The target is a tautomerase enzyme from Clostridia, or possibly one domain of it. The binder is a 94-residue minibinder that meets a site made of loops and neighbouring helical surface.

Target sequence: MPCINIRLRREGVQLDIKGFAHKLAQQMDIEVERINIIVDYYDETDAFMGSNADQLIIILWISERNEKQFIKNLVKSTADLAKKYFHKEGRSTAVMCNLIKEGHLFISNQIKKEE

Starting binder: SNRPFSDAEMKEALDILIKGVTVEVVDRFMEEVKKKDVSKTDYNIIRRVAGSIRAAVEDGEKESLEVTLKGFAIWLREKGLNAVLREFVALANQ

Backbone model:
Amino acid sequence: MPCINIRLRREGVQLDIKGFAHKLAQQMDIEVERINIIVDYYDETDAFMGSNADQLIIILWISERNEKQFIKNLVKSTADLAKKYFHKEGRSTAVMCNLIKEGHLFISNQIKKEE
Amino acid sequence: SNRPFSDAEMKEALDILIKGVTVEVVDRFMEEVKKKDVSKTDYNIIRRVAGSIRAAVEDGEKESLEVTLKGFAIWLREKGLNAVLREFVALANQ
């Protein structure tokens, strides 16, 4: 279950977060219900980005039990799609992936509903 | 005119944009925006979103295009850039 936190400067443009999630799921060949996305907006006065004022910062959590190539593809697909869906083409993008060790993840069974 | 769009006018405007926006319309729109007295901050947002619209048109991404056009139109009204939105609609309606 990928968990994705997207940090964006608040500009007031409504974003197609659902469209982003669906396209990511399609590219990764997983069910969209396995994806969790939260956009955390920051105001200009709450952040310092050096020379990258419009930088897109993405923090990703995923279980270490996933295949290494799948994790790499997820990182790349997330970065590429987020630039498009959040109107940050040509901006610096950082994706930081945190691997969750076996035994360090609890998920309720409500996500185990059939297909 | 920079008169605010009503909700009814916004619905009509969005229909026109969805049906009429092309790569040429976006390019002409950006040329007209350069002539307007728009803050640097607003101009940069307009340019980035217009770029996303242009790409969605080129790629045939209909759902992404519609959602992006709606978000952009609402944002223009909220920022008091109703004259900019009117220009975009006029270009798409040719």
């Amino acid at each position: 279950m990928p968990c994705i936190n997207i940090r964006l400067r608040r500009e007031g443009v409504q974003l197609d977060i659902k469209g982003f999630a669906h396209k990511l799921a399609q590219q990764m060949d997983i069910e969209v219900e396995r994806i969790n996305i939260i956009v955390d907006y920051y105001d200009e006065t709450d952040a310092f980005m050096g020379s990258n004022a419009d930088q897109l910062i993405i923090i990703l959590w995923i279980s270490e039990r996933n295949e290494k190539q799948f994790i790499k593809n997820l990182v790349k697909s997330t970065a590429d799609l987020a630039k498009k869906y959040f109107h940050k083409e040509g901006r610096s993008t950082a994706v930081m992936c945190n691997l969750i060790k076996e035994g360090h993840l609890f998920i309720s069974n409500q996500i185990k509903k059939e297909e | 005119s920079n008169r605010p769009f009503s909700d009814a006018e916004m619905k009509e405007a969005l229909d026109i944009l969805i049906k009429g926006v092309t790569v040429e319309v976006v390019d002409r729109f950006m040329e007209e925006v350069k002539k307007k007295d728009v803050s640097k901050t607003d101009y940069n947002i307009i340019r980035r979103v217009a770029g996303s619209i242009r790409a969605a048109v080129e790629d045939g991404e209909k759902e992404s295009l519609e959602v992006t056009l709606k978000g952009f139109a609402i944002w223009l009204r909220e920022k008091g850039l109703n004259a900019v939105l009117r220009e975009f609609v006029a270009l798409a309606n040719q």

The site includes the target's loop from E11 to D16 and the region around H87, faced mainly by the binder's third and fourth helices. All structures and outcomes here are computed, and none has been tested experimentally. Each design is made from the best one so far, the incumbent, and compared with it.

The first design carries I45->F in helix 3, where isoleucine rests against target E11. The modelled interaction gets weaker. The ring reaches target V13 as well, and binder S52 gains a hydrogen bond to the target's K84 backbone, but binder V49 loses V13. The larger side chain may be displacing its neighbour.

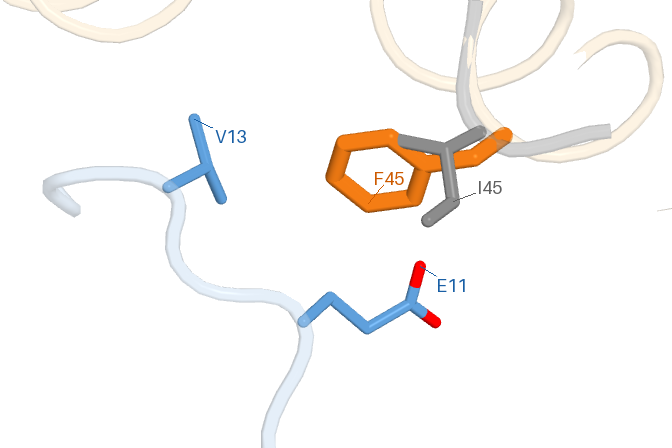
I45->F beside target E11 and V13, with the old side chain gray, the new one orange and target residues blue. Throughout, dashed lines are the polar contacts of just the one model drawn; the text counts only contacts that most of the models share.

Next come R48->Q and T68->S. R48 forms salt bridges with target E11 and D54 and holds H87, while lying near the like charges of K88 and R91; T68 only grazes H87. Predicted binding is greatly reduced. Q48 hydrogen-bonds to target D54 and K88 but gives up the salt bridges and the H87 backbone bond, while S68 behaves like threonine. Neither mutation can be blamed separately.

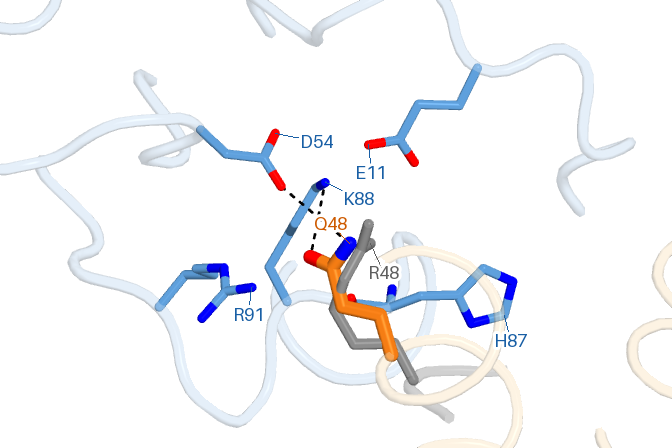
R48->Q with target E11, D54, H87, K88 and R91.

V49->L and S52->D alter the middle of helix 3, where V49 touches target V13 and H87, and S52 hydrogen-bonds to H87. Predicted affinity is far lower, and the binder has no reliable placement. Both side chains grow and one gains a charge, so crowding around H87 is plausible.

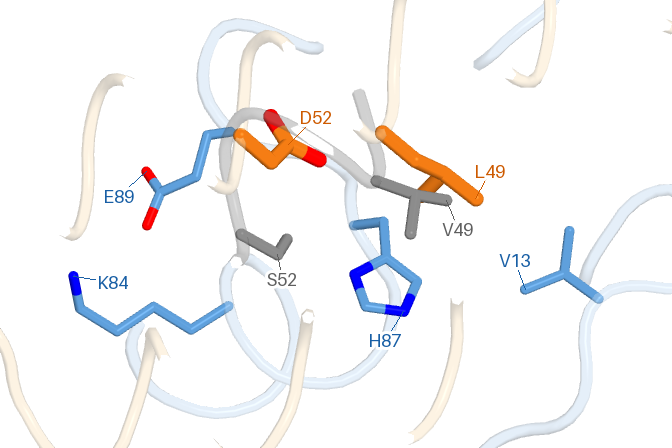
V49->L and S52->D with target V13, K84, H87 and E89.

W75->S, in helix 4, replaces a ring that lies over target G12 and V13 and hydrogen-bonds to the E11 backbone. The design scores far below the incumbent in predicted binding. Its position on the target becomes uncertain, probably because serine cannot cover the loop as tryptophan does.

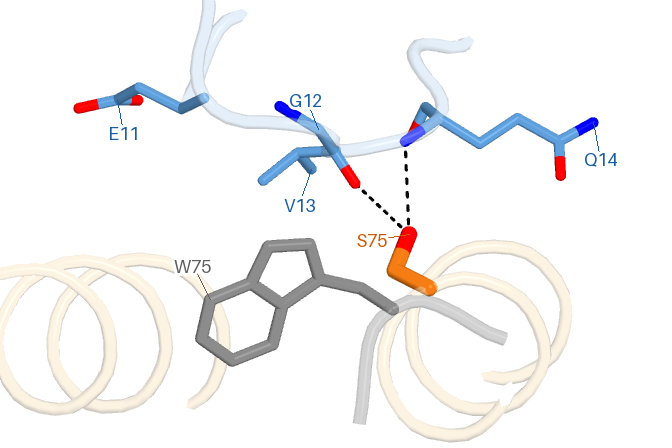
W75->S with target E11, G12, V13 and Q14.

W75->Q puts a longer polar side chain in place of the same loop-covering ring. The modelled interaction gets much weaker, again without a dependable arrangement. Glutamine can donate a hydrogen bond, so the broad aromatic face seems to matter too.

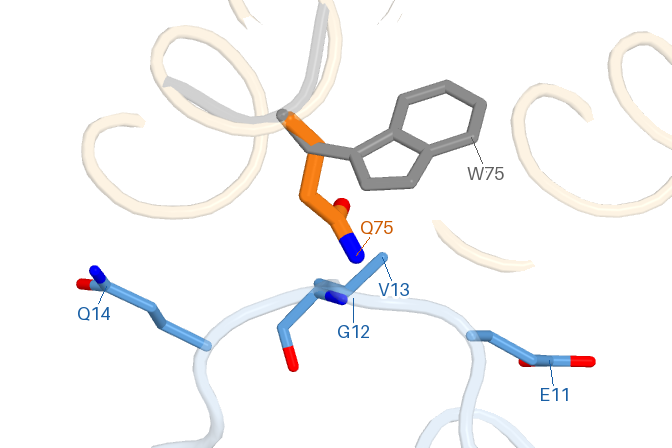
W75->Q laid onto the incumbent's pose, with target E11, G12, V13 and Q14.

G71->E adds a side chain one turn away, where glycine only skims target V13 and Q14. Predicted binding drops sharply, and no convincing complex emerges. A long, charged group may be hard to accommodate against a loop that already carries acidic residues.

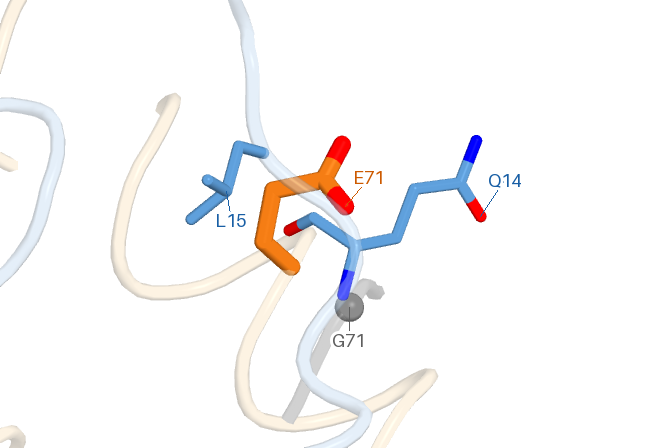
G71->E with target Q14 and L15.

G71->N tries an amide at that same lightly touching position. Predicted affinity is higher, and this design becomes the incumbent. N71 settles against target Q14 and hydrogen-bonds to its backbone. A compact, uncharged side chain appears to fill space that glycine leaves empty.

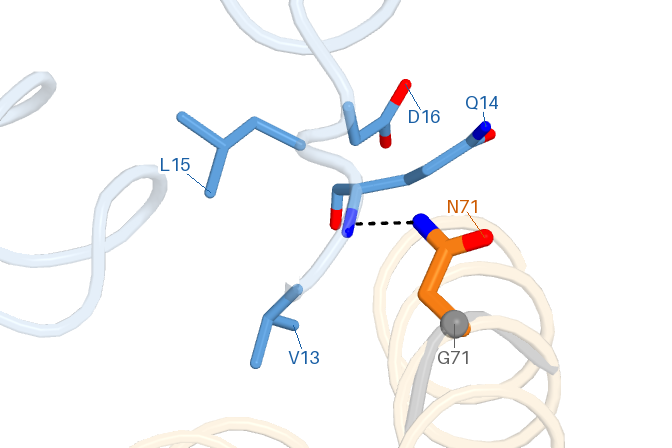
G71->N with target V13, Q14, L15 and D16.

I45->L is paired with E61->I. I45 contacts target E11, and E61, in a binder loop, forms a salt bridge with target K23. The modelled interaction is much weaker. I61 makes no lasting contact. L45 reaches V13, while binder V49 loses that residue and W75 loses its backbone bond to E11. The missing salt bridge, the disturbed loop contacts or both could be responsible.

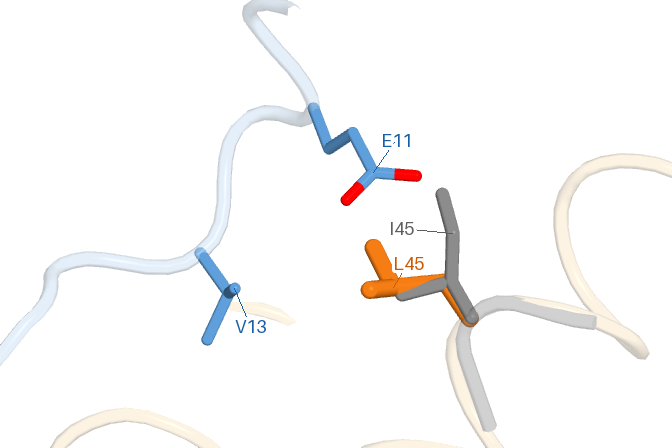
I45->L with target E11 and V13.

S52->H changes a serine that now hydrogen-bonds to both target H87 and the K84 backbone. In predicted binding, the design falls far below the incumbent. Histidine touches K84, Y85 and H87 and still bonds to H87, but the K84 backbone bond is gone. The spot seems to suit a small hydroxyl better than a ring, despite the added contact.

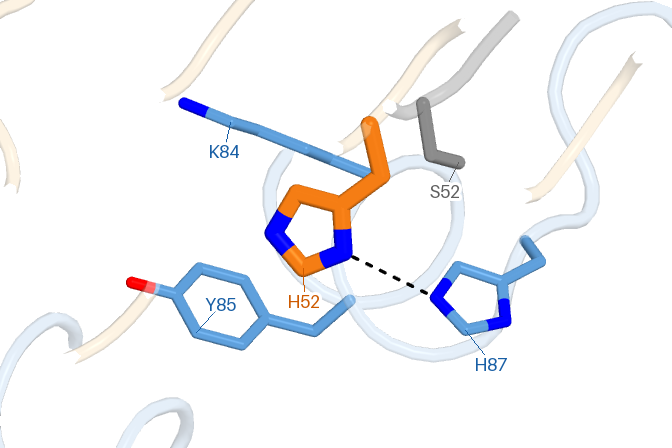
S52->H with target K84, Y85 and H87.

S52->L and W75->S together replace the serine bonded to target K84 and H87 and the ring over G12 and V13. Predicted affinity is much lower, with no trustworthy binding geometry. W75->S alone did this to the starting design, so little can be learned about the leucine.

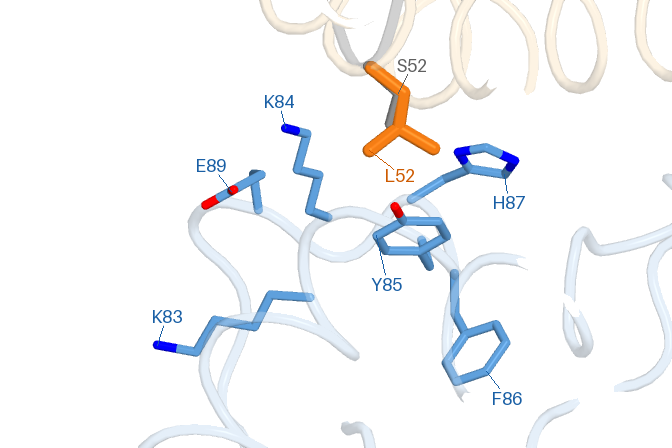
S52->L laid onto the incumbent's pose, with target K83, K84, Y85, F86, H87 and E89.

I45->V and R48->S shorten two helix 3 residues. I45 touches target E11; R48 pairs with E11 and D54 and holds H87, with the positive R9, K88 and R91 nearby. Predicted binding is reduced. V45 keeps E11, while S48 retains only contact with H87. Attractions and repulsions disappear together, so the contacts give no clear cause.

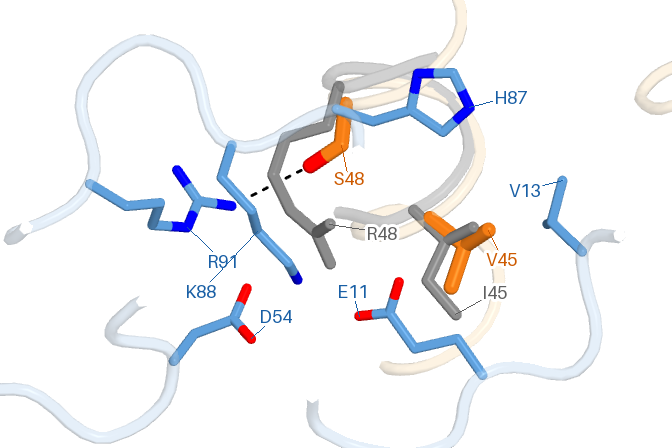
I45->V and R48->S with target E11, V13, D54, H87, K88 and R91.

R48->G comes with A55->S. The arginine has that same mixed set of charged neighbours, and A55 has no consistent contact with the target. The modelled interaction gets stronger, and both mutations pass into the new incumbent. G48 just brushes H87, and S55 hydrogen-bonds to target E89. The new bond may help, as may relief from like charges, although glutamine and serine at 48 also removed the charge in designs that fared worse. The credit cannot be divided, but the arginine's salt bridges are dispensable here.

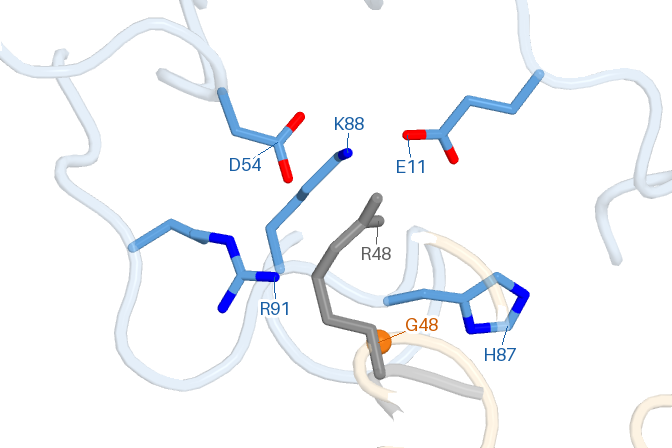
R48->G with target E11, D54, H87, K88 and R91.

V67->F enlarges a helix 4 residue that leans on target D16. Predicted binding is essentially unchanged, so valine stays. The ring spreads across Q14, L15 and D16, and binder S55 picks up K84, but N71 loses its bond to the Q14 backbone. The wider contact brings no net benefit.

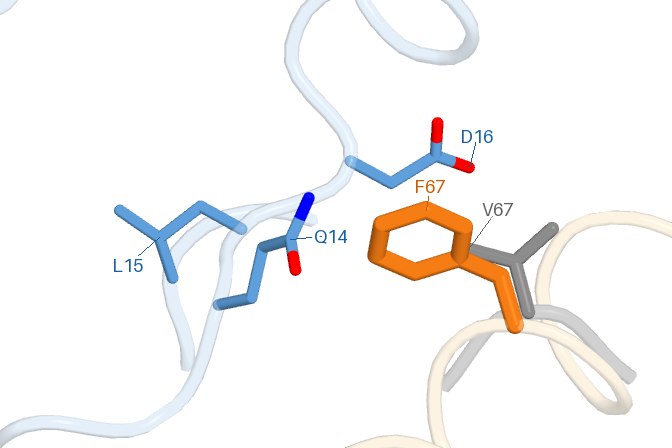
V67->F with target Q14, L15 and D16.

S55->T adds a methyl group to the residue hydrogen-bonded to target E89. Predicted affinity is about the same, and serine is retained. Threonine preserves the bond and also touches K84, suggesting that either small hydroxyl side chain serves.

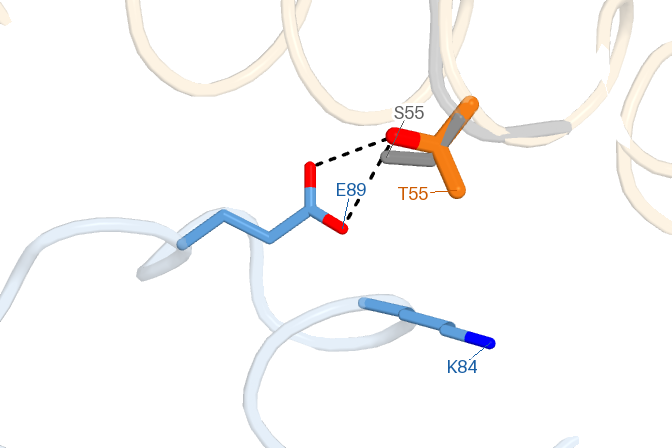
S55->T with target K84 and E89.

S64->H changes a helix 4 serine that sits against target Y85. Predicted binding is improved, making this the incumbent. H64 keeps Y85 and extends to target D16, with which it forms a hydrogen bond. A polar ring probably suits a spot between an aromatic residue and a carboxylate, and it links the two parts of the site.

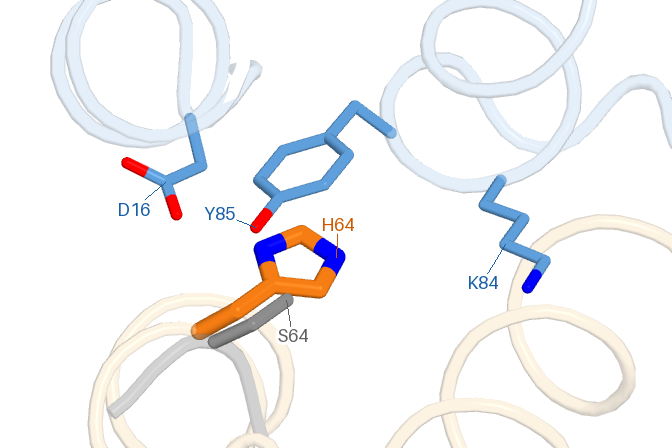
S64->H with target D16, K84 and Y85.

N71->A removes the amide that lies against target Q14 and bonds to its backbone. The modelled interaction holds roughly level, and N71 remains. Alanine still touches Q14 without the bond, which suggests that the earlier gain over glycine owes more to filling space, or to steadying the helix, than to hydrogen bonding.

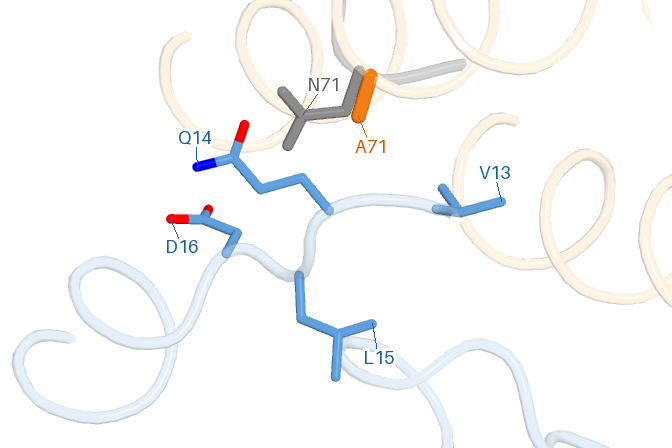
N71->A with target V13, Q14, L15 and D16.

I45->V, this time alone, trims the side chain next to target E11. The design is about even with the incumbent in predicted affinity, and isoleucine stays. Valine maintains the contact. This points to R48->S as the likelier cost in their earlier pairing, though the background has changed.

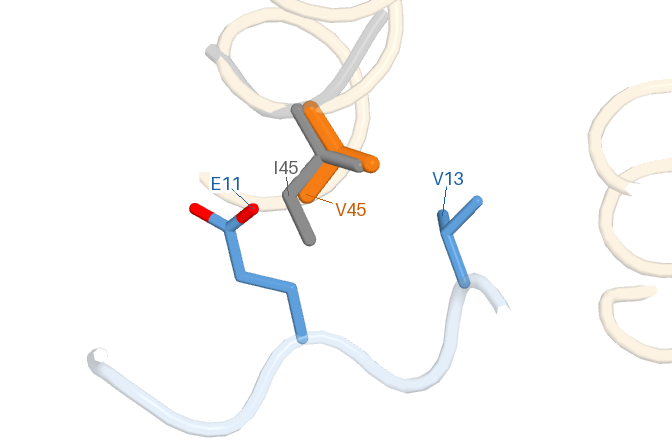
I45->V with target E11 and V13.

S52->E replaces a serine that hydrogen-bonds to target H87 and to the backbones of K84 and H87. Predicted binding is greatly reduced. Glutamate touches Y85 and H87 but keeps only the H87 backbone bond, and binder S55 loses its bond to E89. As with histidine, a larger side chain seems to upset a close polar fit.

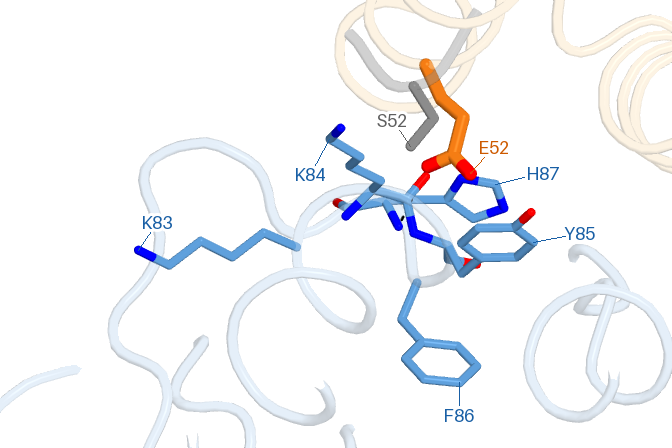
S52->E with target K83, K84, Y85, F86 and H87.

The best design overall carries R48->G, A55->S, S64->H and G71->N. Its predicted binding is far stronger than that of the starting design, and its interface is modelled with confidence.

Final binder: SNRPFSDAEMKEALDILIKGVTVEVVDRFMEEVKKKDVSKTDYNIIRGVAGSIRSAVEDGEKEHLEVTLKNFAIWLREKGLNAVLREFVALANQ

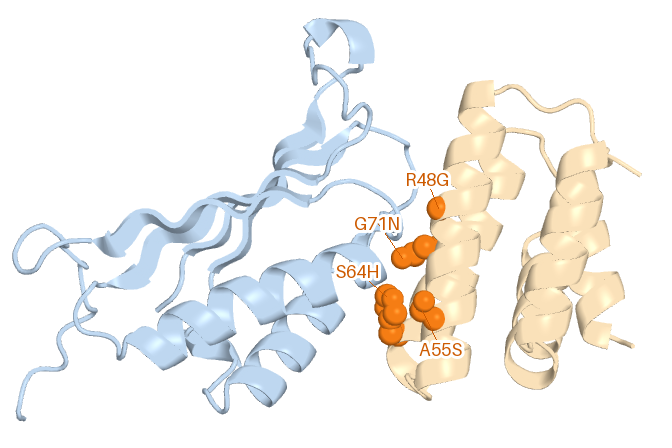
The final complex, with the target pale blue, the binder pale orange and side chains that differ from the start as orange spheres.

The predictions favor a binder that holds both the target's E11 to D16 loop and its K84 to E89 stretch. Along the loop, they favor tryptophan at binder position 75 over G12 and V13, a compact uncharged residue such as asparagine or alanine at 71 against Q14, and isoleucine or valine at 45 beside E11. Valine is enough at 67, and histidine at 64 joins target D16 to Y85.

On the other side, they favor serine at binder position 52 against target H87 and the K84 backbone, with serine or threonine at 55 for E89. Glycine at 48 is supported only in combination with S55. Binder V49 contacts V13 and H87, while D59 and E61 form salt bridges with target K84 and K23, though none of these three is tested alone.

The changes to avoid, by these predictions, are larger side chains at 52, small or flexible polar replacements for W75, glutamate at 71, and phenylalanine at 45. Added contact appears to help only when it leaves the neighbouring interactions in place.